# A minibinder against a TetR family transcriptional regulator

The binder covers a mostly helical surface of a TetR family transcriptional regulator from Actinomycetes, where small nonpolar patches lie among arginines and glutamines. All structures and outcomes here are computed predictions, with no experimental measurement behind them.

Target sequence: MPADSAERETSRTPRTARGVQTRSRIVQSAARLFYVKGVSATTLDDVRTASGTSKSQLYNHFQDKAELIHAVIDVQAKIVLAREEDSLGRVRTLGGLRRWRNAVVQTCSLQGGAYGCTLGSMSIELSDSDEKSREALAAAFDTWQRLLAGALIRLRELGVLSADAKPDDLATGLLAALQGGYLLAQNGHNSRPMAVALDMALAHVESFARR

Starting binder: ESLLDRLHREYQEEMKRFRSSDDEEKLKILEKMEVIFQKYFAAYSREERREEDDDDDDDDDDDD

Modelled complex:
């Protein structure tokens, strides 16, 4: 039955544990290659080789490079946003917000700025050339902004920040500082720009502090 | 030497190798660095949660 075979060969959402593990290996290999040599320079054959899969296995999961790029964005967004949700969800004081800043700066320092922000880097590379990637990245950044805004709303509800605080604007400022910090840290192999950017944004947030 | 200090040093050693390696070797080194990063992040997060608990119990700024 050609339709059944073609349907199974083109299925991009695996139904077995083995299929899920194979897909994860392909996506992880692609993410690493995108970091090492960039999205444009990475071929599906590079990913096939690095993941240890056959061409047939790769096409069973991903029809083309665009589908693979979108899967990498999805996985990276889930990883980053899950960590941010865990950290920001516990913020109940300005000290908690500073601890979030410290974690970002410390991990950036560990890496010497080398990795930057995967989502930010992909956004710079892809937003003008792949509309689906732009949309997926924009959705991830919108979610990230809402996580930051949610923490600030909670601080205002708890009386830590004054009623004058505008959580949506402050969250956008924090996110911009974070992305600018990653960019500059990556280019300079130095985490100090991250610390400076976040401290400036946090100083503005703290200007709304109640006693 | 603390666990965080050890993991930091190990990460930096792999980063030096990464920067001087070809693309094939870079992929292998990156896998190692990811493992070290995950351990570092877990240890750092655990330490941050302990400090967070202590700070939440010490809210002295109510006295204004």
């Amino acid at each position: 039955m050609p339709a059944d075979s073609a349907e199974r060969e083109t299925s991009r959402t695996p139904r077995t544990a083995r299929g899920v593990q194979t897909r994860s290996r392909i996506v992880q290999s692609a993410a690493r290659l995108f970091y090492v040599k960039g999205v444009s320079a990475t071929t599906l054959d590079d990913v096939r080789t690095a993941s240890g899969t056959s061409k047939s296995q790769l096409y069973n999961h991903f029809q083309d490079k665009a589908e693979l790029i979108h899967a990498v964005i999805d996985v990276q967004a889930k990883i980053v946003l899950a960590r941010e949700e865990d950290s920001l969800g516990r913020v109940r004081t300005l000290g908690g917000l500073r601890r979030w800043r410290n974690a970002v700066v410390q991990t950036c320092s560990l890496q010497g700025g080398a990795y930057g922000c995967t989502l930010g880097s992909m956004s710079i590379e892809l937003s003008d050339s792949d509309e689906k990637s732009r949309e997926a990245l924009a959705a991830a950044f919108d979610t990230w902004q809402r996580l930051l805004a949610g923490a600030l709303i909670r601080l205002r509800e708890l009386g830590v920040l004054s009623a004058d605080a505008k959580p949506d604007d402050l969250a956008t400022g924090l996110l911009a500082a974070l992305q600018g910090g990653y960019l500059l840290a990556q280019n300079g192999h130095n985490s100090r720009p991250m610390a400076v950017a976040l401290d400036m944004a946090l100083a503005h947030v703290e200007s709304f502090a109640r006693r | 030497e603390s666990l965080l200090d050890r993991l930091h040093r190990e990460y930096q050693e792999e980063m030096k190798r990464f920067r001087s390696s070809d693309d094939e070797e870079k992929l292998k080194i990156l896998e190692k660095m990811e493992v070290i990063f995950q351990k570092y992040f877990a240890a750092y997060s655990r330490e941050e949660r302990r400090e967070e608990d202590d700070d939440d119990d010490d809210d002295d700024d109510d006295d204004d």

Target residues are marked as such throughout, and all others belong to the 64-residue binder. Its first helix runs from target Leu110 toward target Val36. Its second runs back past target Arg32, Thr107 and Gln106 to target Arg99.

Each candidate is made from and compared with the parent sequence, meaning the best design so far.

## Along the second helix

How does predicted binding shift, if at all, with F37L?

Result: It shifts downward, and the parent sequence stays. Phe37, midway along the second helix, rests against target Thr107, Leu110 and Gln111, whereas leucine only grazes the last two. Phe41 picks up target Thr107, but apparently cannot make up for the lost ring.

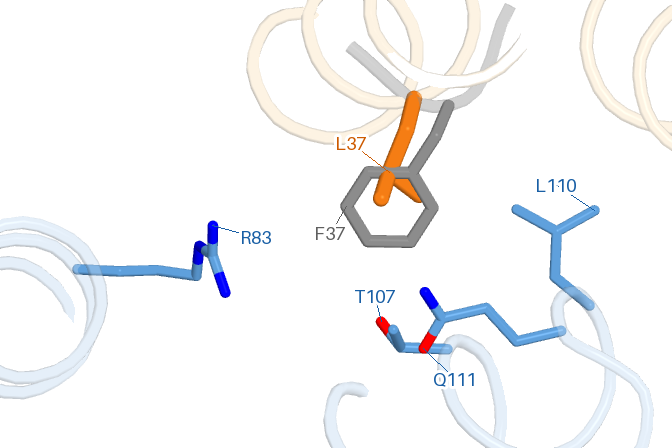
F37L beside target Arg83, Thr107, Leu110 and Gln111, with the old side chain gray, the new one orange and target residues blue. Throughout, dashed lines are the polar contacts of just the one model drawn; the text goes by what most predictions agree on, which may be fewer bonds.

True or false: the L27V candidate is predicted to bind less tightly than the parent sequence?

Result: False; it is predicted to bind more tightly, and L27V is carried forward. Early in the second helix, valine keeps leucine's contacts with target Arg32 and Leu33 but gives up target Val36. Salt bridges from Glu31 and Glu52 also disappear, so the contacts do not explain the gain.

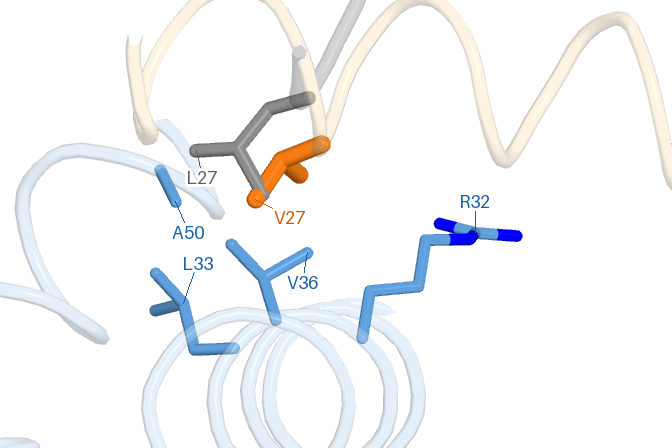
L27V beside target Arg32, Leu33, Val36 and Ala50.

Up, down or flat: how does Q38E+R50Q+D64E affect modelled binding?

Result: Flat, so the changes are dropped. The binder shifts on the target, and Glu38 brushes target Arg83 where Gln38 had no lasting partner. Positions 50 and 64 make no stable contact before or after.

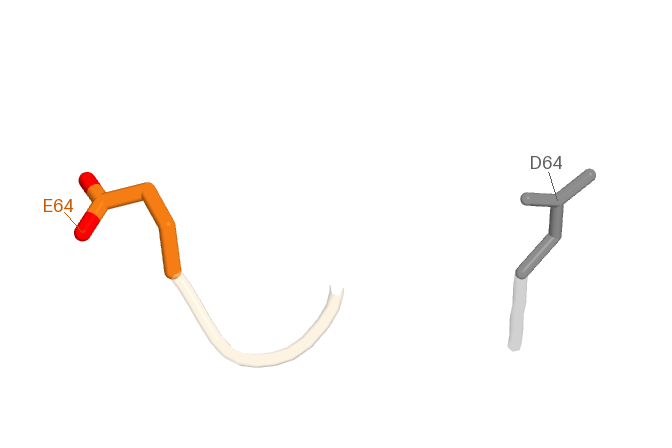
D64E, with the old binder laid onto the new pose and no target residue near enough to draw.

How does Y44F rate as a change to predicted binding?

Result: Neutral, most likely, and the parent sequence stays. Both rings lie against target Ala103 and Gln106, and phenylalanine adds target Asn102. The tyrosine hydroxyl seems dispensable.

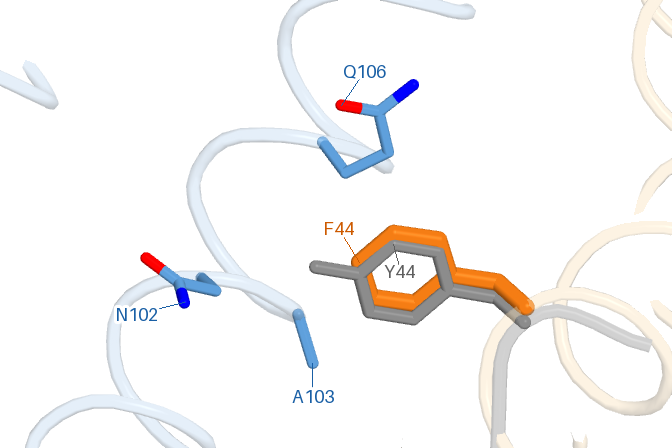
Y44F beside target Asn102, Ala103 and Gln106.

## Around target Val36 and Gln106

Which way, if any, does K26R+Y40M move predicted binding?

Result: Sharply downward, and neither change is kept. Arg26 touches target Val36 as lysine did. Met40 still reaches target Leu110, but loses the tyrosine's packing and hydrogen bond with target Gln106. That loss is the likelier cause, although the changes are not tested separately.

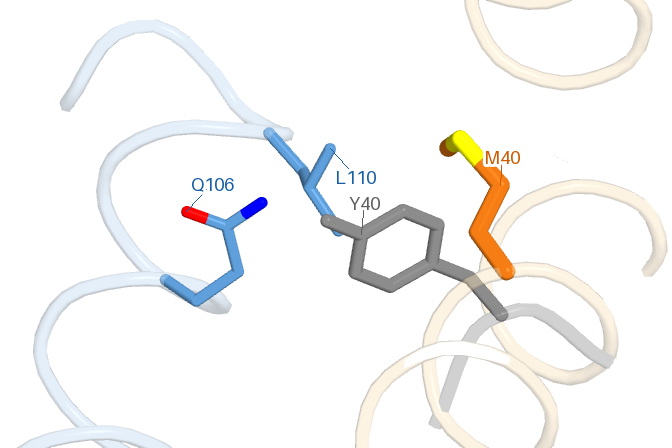
Y40M beside target Gln106 and Leu110.

True or false: F18Q+K26V+D55N weakens predicted binding?

Result: True, by a wide margin, and the candidate is dropped. In the parent sequence, Phe18 of the first helix meets target Val36 and Tyr115, Lys26 meets target Val36, and Asp55 forms a salt bridge with target Arg99. The candidate cannot be placed reliably on the target, so its contacts are unknown. Losing a ring, a long side chain or a negative charge could each contribute.

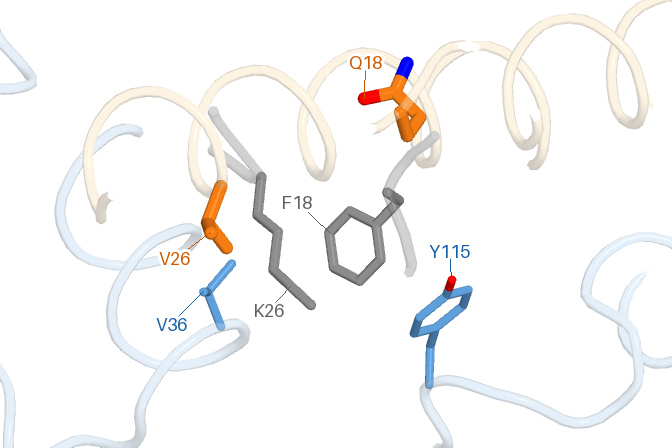
F18Q and K26V beside target Val36 and Tyr115, with the candidate laid onto the earlier pose.

Does H8W+Y44F+E48G send computed binding up, down or leave it flat?

Result: Up, and all three changes enter the parent sequence. In the first helix, Trp8 spans target Ser109 and Leu110, where histidine met only the leucine. Phe44 again adds target Asn102, while Gly48 gives up most of the glutamate's contact with target Arg99. Nearby, Phe41 gains target Thr107 and Phe37 loses target Leu110. Since Y44F alone looks neutral, the gain probably involves another change, perhaps tryptophan's broader ring.

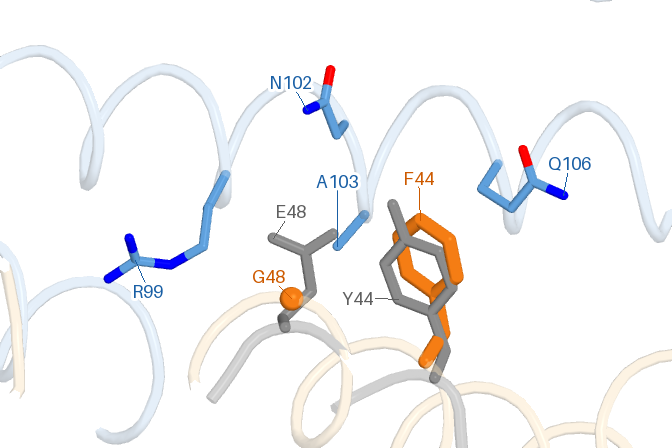
Y44F and E48G beside target Arg99, Asn102, Ala103 and Gln106.

## The acidic end and target Arg99

How would you rate D64E on its own for expected binding?

Result: Neutral, most likely, and it is not kept. Neither acid at the tip of the tail holds on to the target. Contacts around target Tyr115 rearrange, with no clear link to this change.

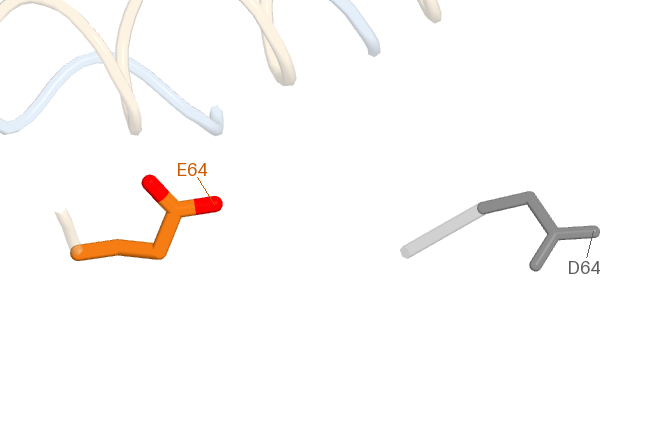
D64E, with the old binder overlaid on the new pose and no target residue within drawing range.

Does predicted binding shift with E52A?

Result: It stays about level, and Glu52 remains. Late in the second helix, alanine still touches target Arg99 but cannot form the glutamate's salt bridge. Either that bridge contributes little, or new contacts from Phe18 and Met33 to target Tyr115 offset its loss.

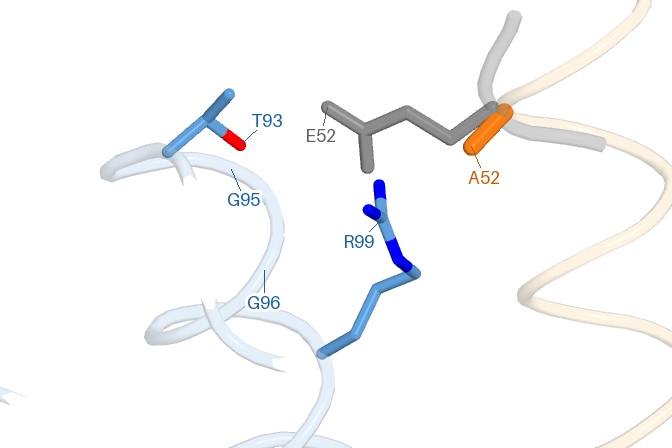
E52A beside target Thr93, Gly95, Gly96 and Arg99.

## The middle of the interface and target Arg32

True or false: F37S+D64E is expected to bind less tightly than the parent sequence?

Result: True, and the candidate is set aside. Phe37 lies against target Thr107 and Gln111, while the small, polar serine only skims target Thr107 and Leu110. Tyr11 also loses a hydrogen bond to target Gln111. Because D64E alone looks neutral, F37S is the probable cause, consistent with a need for bulk here.

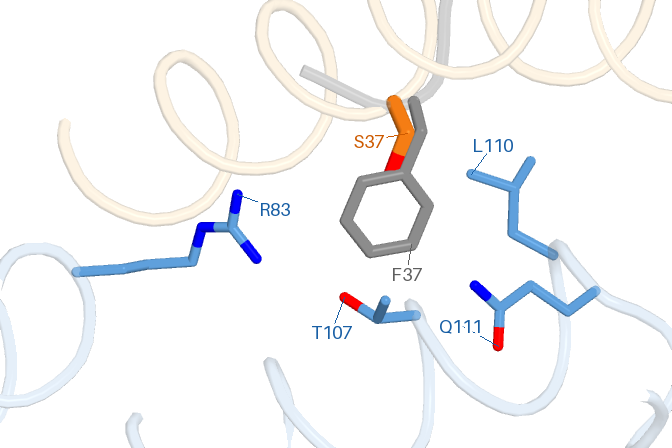
F37S beside target Arg83, Thr107, Leu110 and Gln111.

Up, down or flat: what does L30I+E31D+Y40Q do to modelled binding?

Result: Far down, so the parent sequence stays. Ile30 keeps target Arg32 and Tyr35 but loses target Tyr115. As the binder shifts, Asp31 gains a salt bridge to target Arg32 and Glu34 loses its own. Gln40 keeps target Leu110 but, like methionine, misses target Gln106. This again points to Tyr40 without isolating it.

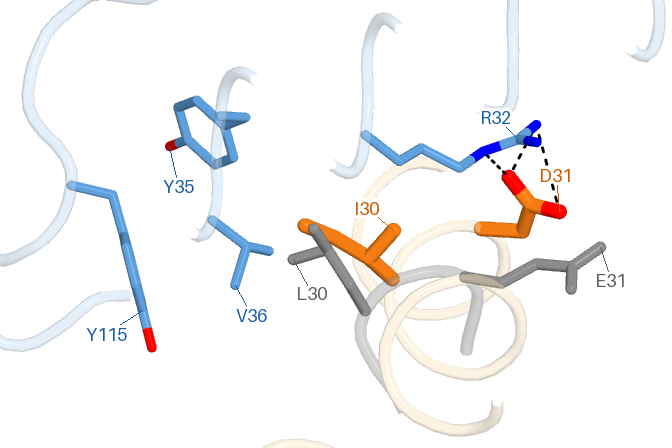
L30I and E31D beside target Arg32, Tyr35, Val36 and Tyr115.

How does F41N rate for predicted binding?

Result: Very harmful, most likely, and Phe41 is retained. One helical turn beyond Phe37, this ring sits against target Arg83 and Thr107, whereas asparagine hardly reaches the threonine. An aromatic face can pack against both an arginine and a threonine's methyl group, which a short amide probably cannot match.

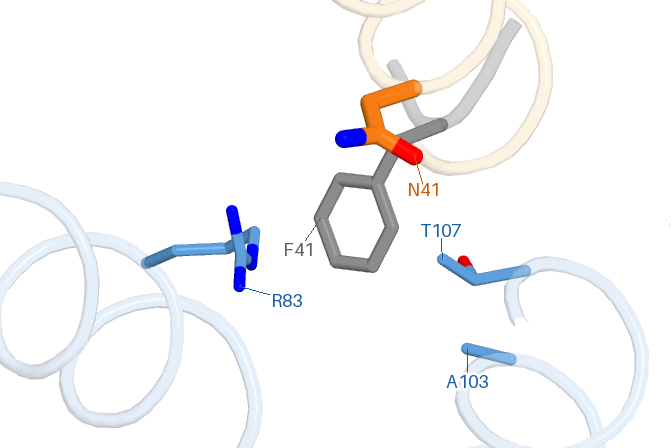
F41N beside target Arg83, Ala103 and Thr107.

## Around target Asp86 and the binder's periphery

How, if at all, does E31P+S45L shift computed binding?

Result: It shifts upward, and both changes are carried forward. Ser45 only grazes target Ala103, but the longer leucine settles against target Asp86 and Ser87. Pro31 keeps the contact with target Arg32, although proline often strains a helix. Phe37 also gains target Arg83 and Leu110. The added packing is a plausible reason, but neither change is tested alone.

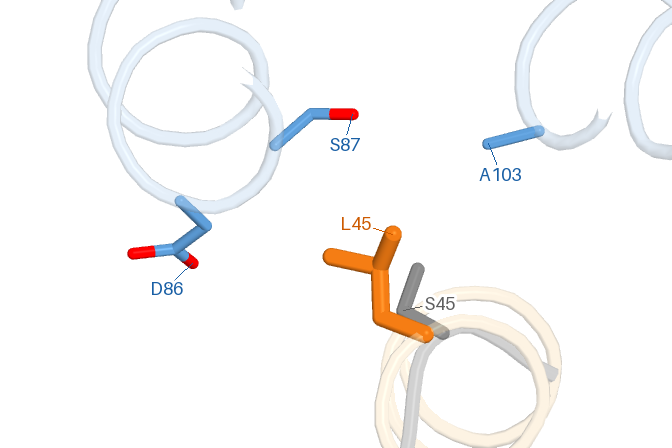
S45L beside target Asp86, Ser87 and Ala103.

True or false: D64E lowers the predicted binding of this new parent sequence?

Result: False; predicted binding is roughly equal, and Asp64 stays. The tail's last residue again has no lasting partner with either side chain.

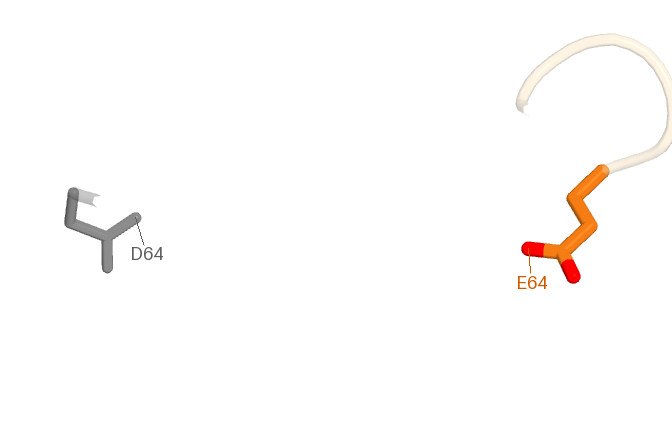
D64E, with the old binder placed on the new pose and no target residue close enough to show.

Is expected binding up, down or flat with R19W+Y40T+L45Y?

Result: Down, and the changes are dropped. In the first helix, Trp19 lies against target Ala114 and Tyr115, where arginine made only glancing contacts. Tyr45 keeps the leucine's partners and adds hydrogen bonds with target Asp86 and Arg99. Thr40 touches target Thr107 and Leu110 but loses target Gln106, while Gln38 and Arg49 lose hydrogen bonds to target Arg83 and Asp86, respectively. These losses may outweigh the added contacts.

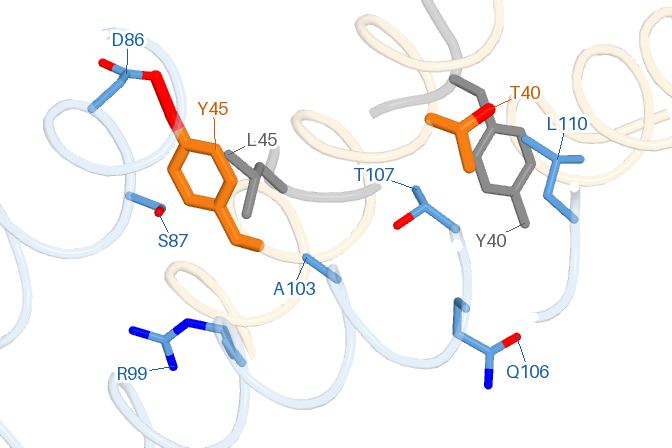
L45Y and Y40T beside target Asp86, Ser87, Arg99, Gln106, Thr107 and Leu110.

How would you rate V35I for modelled binding?

Result: Neutral, most likely, and Val35 stays. Neither side chain engages the target from this spot on the second helix, so the extra carbon probably has nothing to act on.

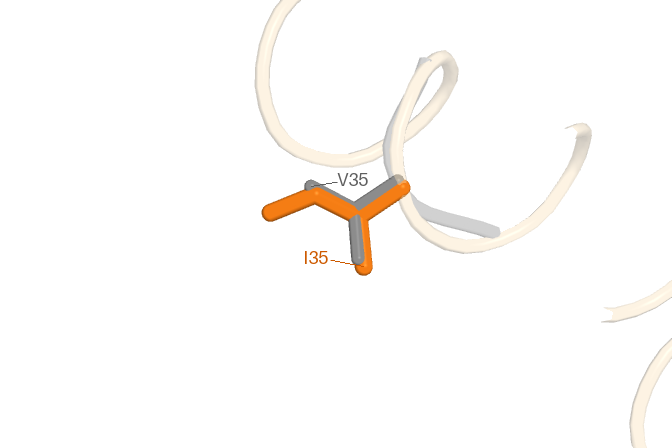
V35I, with no target residue near enough to draw.

## What this target wants from a binder

The best design carries H8W+L27V+E31P+Y44F+S45L+E48G. It is predicted to bind far better than the starting binder, with a confidently modelled interface.

Final binder: ESLLDRLWREYQEEMKRFRSSDDEEKVKILPKMEVIFQKYFAAFLREGRREEDDDDDDDDDDDD

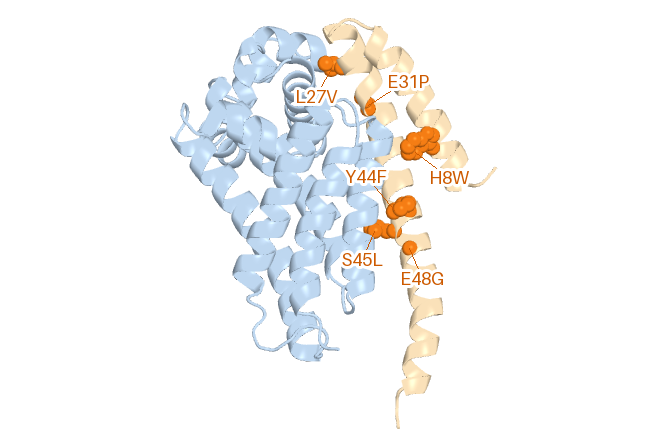
The final complex, with the target pale blue, the binder pale orange and side chains that differ from the start as orange spheres.

The predictions favor an aromatic cluster on the second helix. Phe37 and Phe41 have the clearest support, together covering target Arg83, Thr107, Leu110 and Gln111. Tyr40 offers both a ring and a hydrogen bond to target Gln106, and every candidate replacing it fares worse, though always alongside other changes. Position 44 accepts phenylalanine or tyrosine.

Around that cluster, the predictions favor valine over leucine at position 27, beside target Arg32 and Leu33. Tryptophan at position 8 and leucine at position 45 extend the packing to target Ser109 and to target Asp86 and Ser87, although each is supported only as part of a combination.

The predictions argue against smaller or polar replacements for Phe37 and Phe41, against giving up the Tyr40 contact with target Gln106, and against the combined change F18Q+K26V+D55N. They show little effect from removing the Glu52 salt bridge or from conservative swaps at positions 35 and 64, which lie off the interface.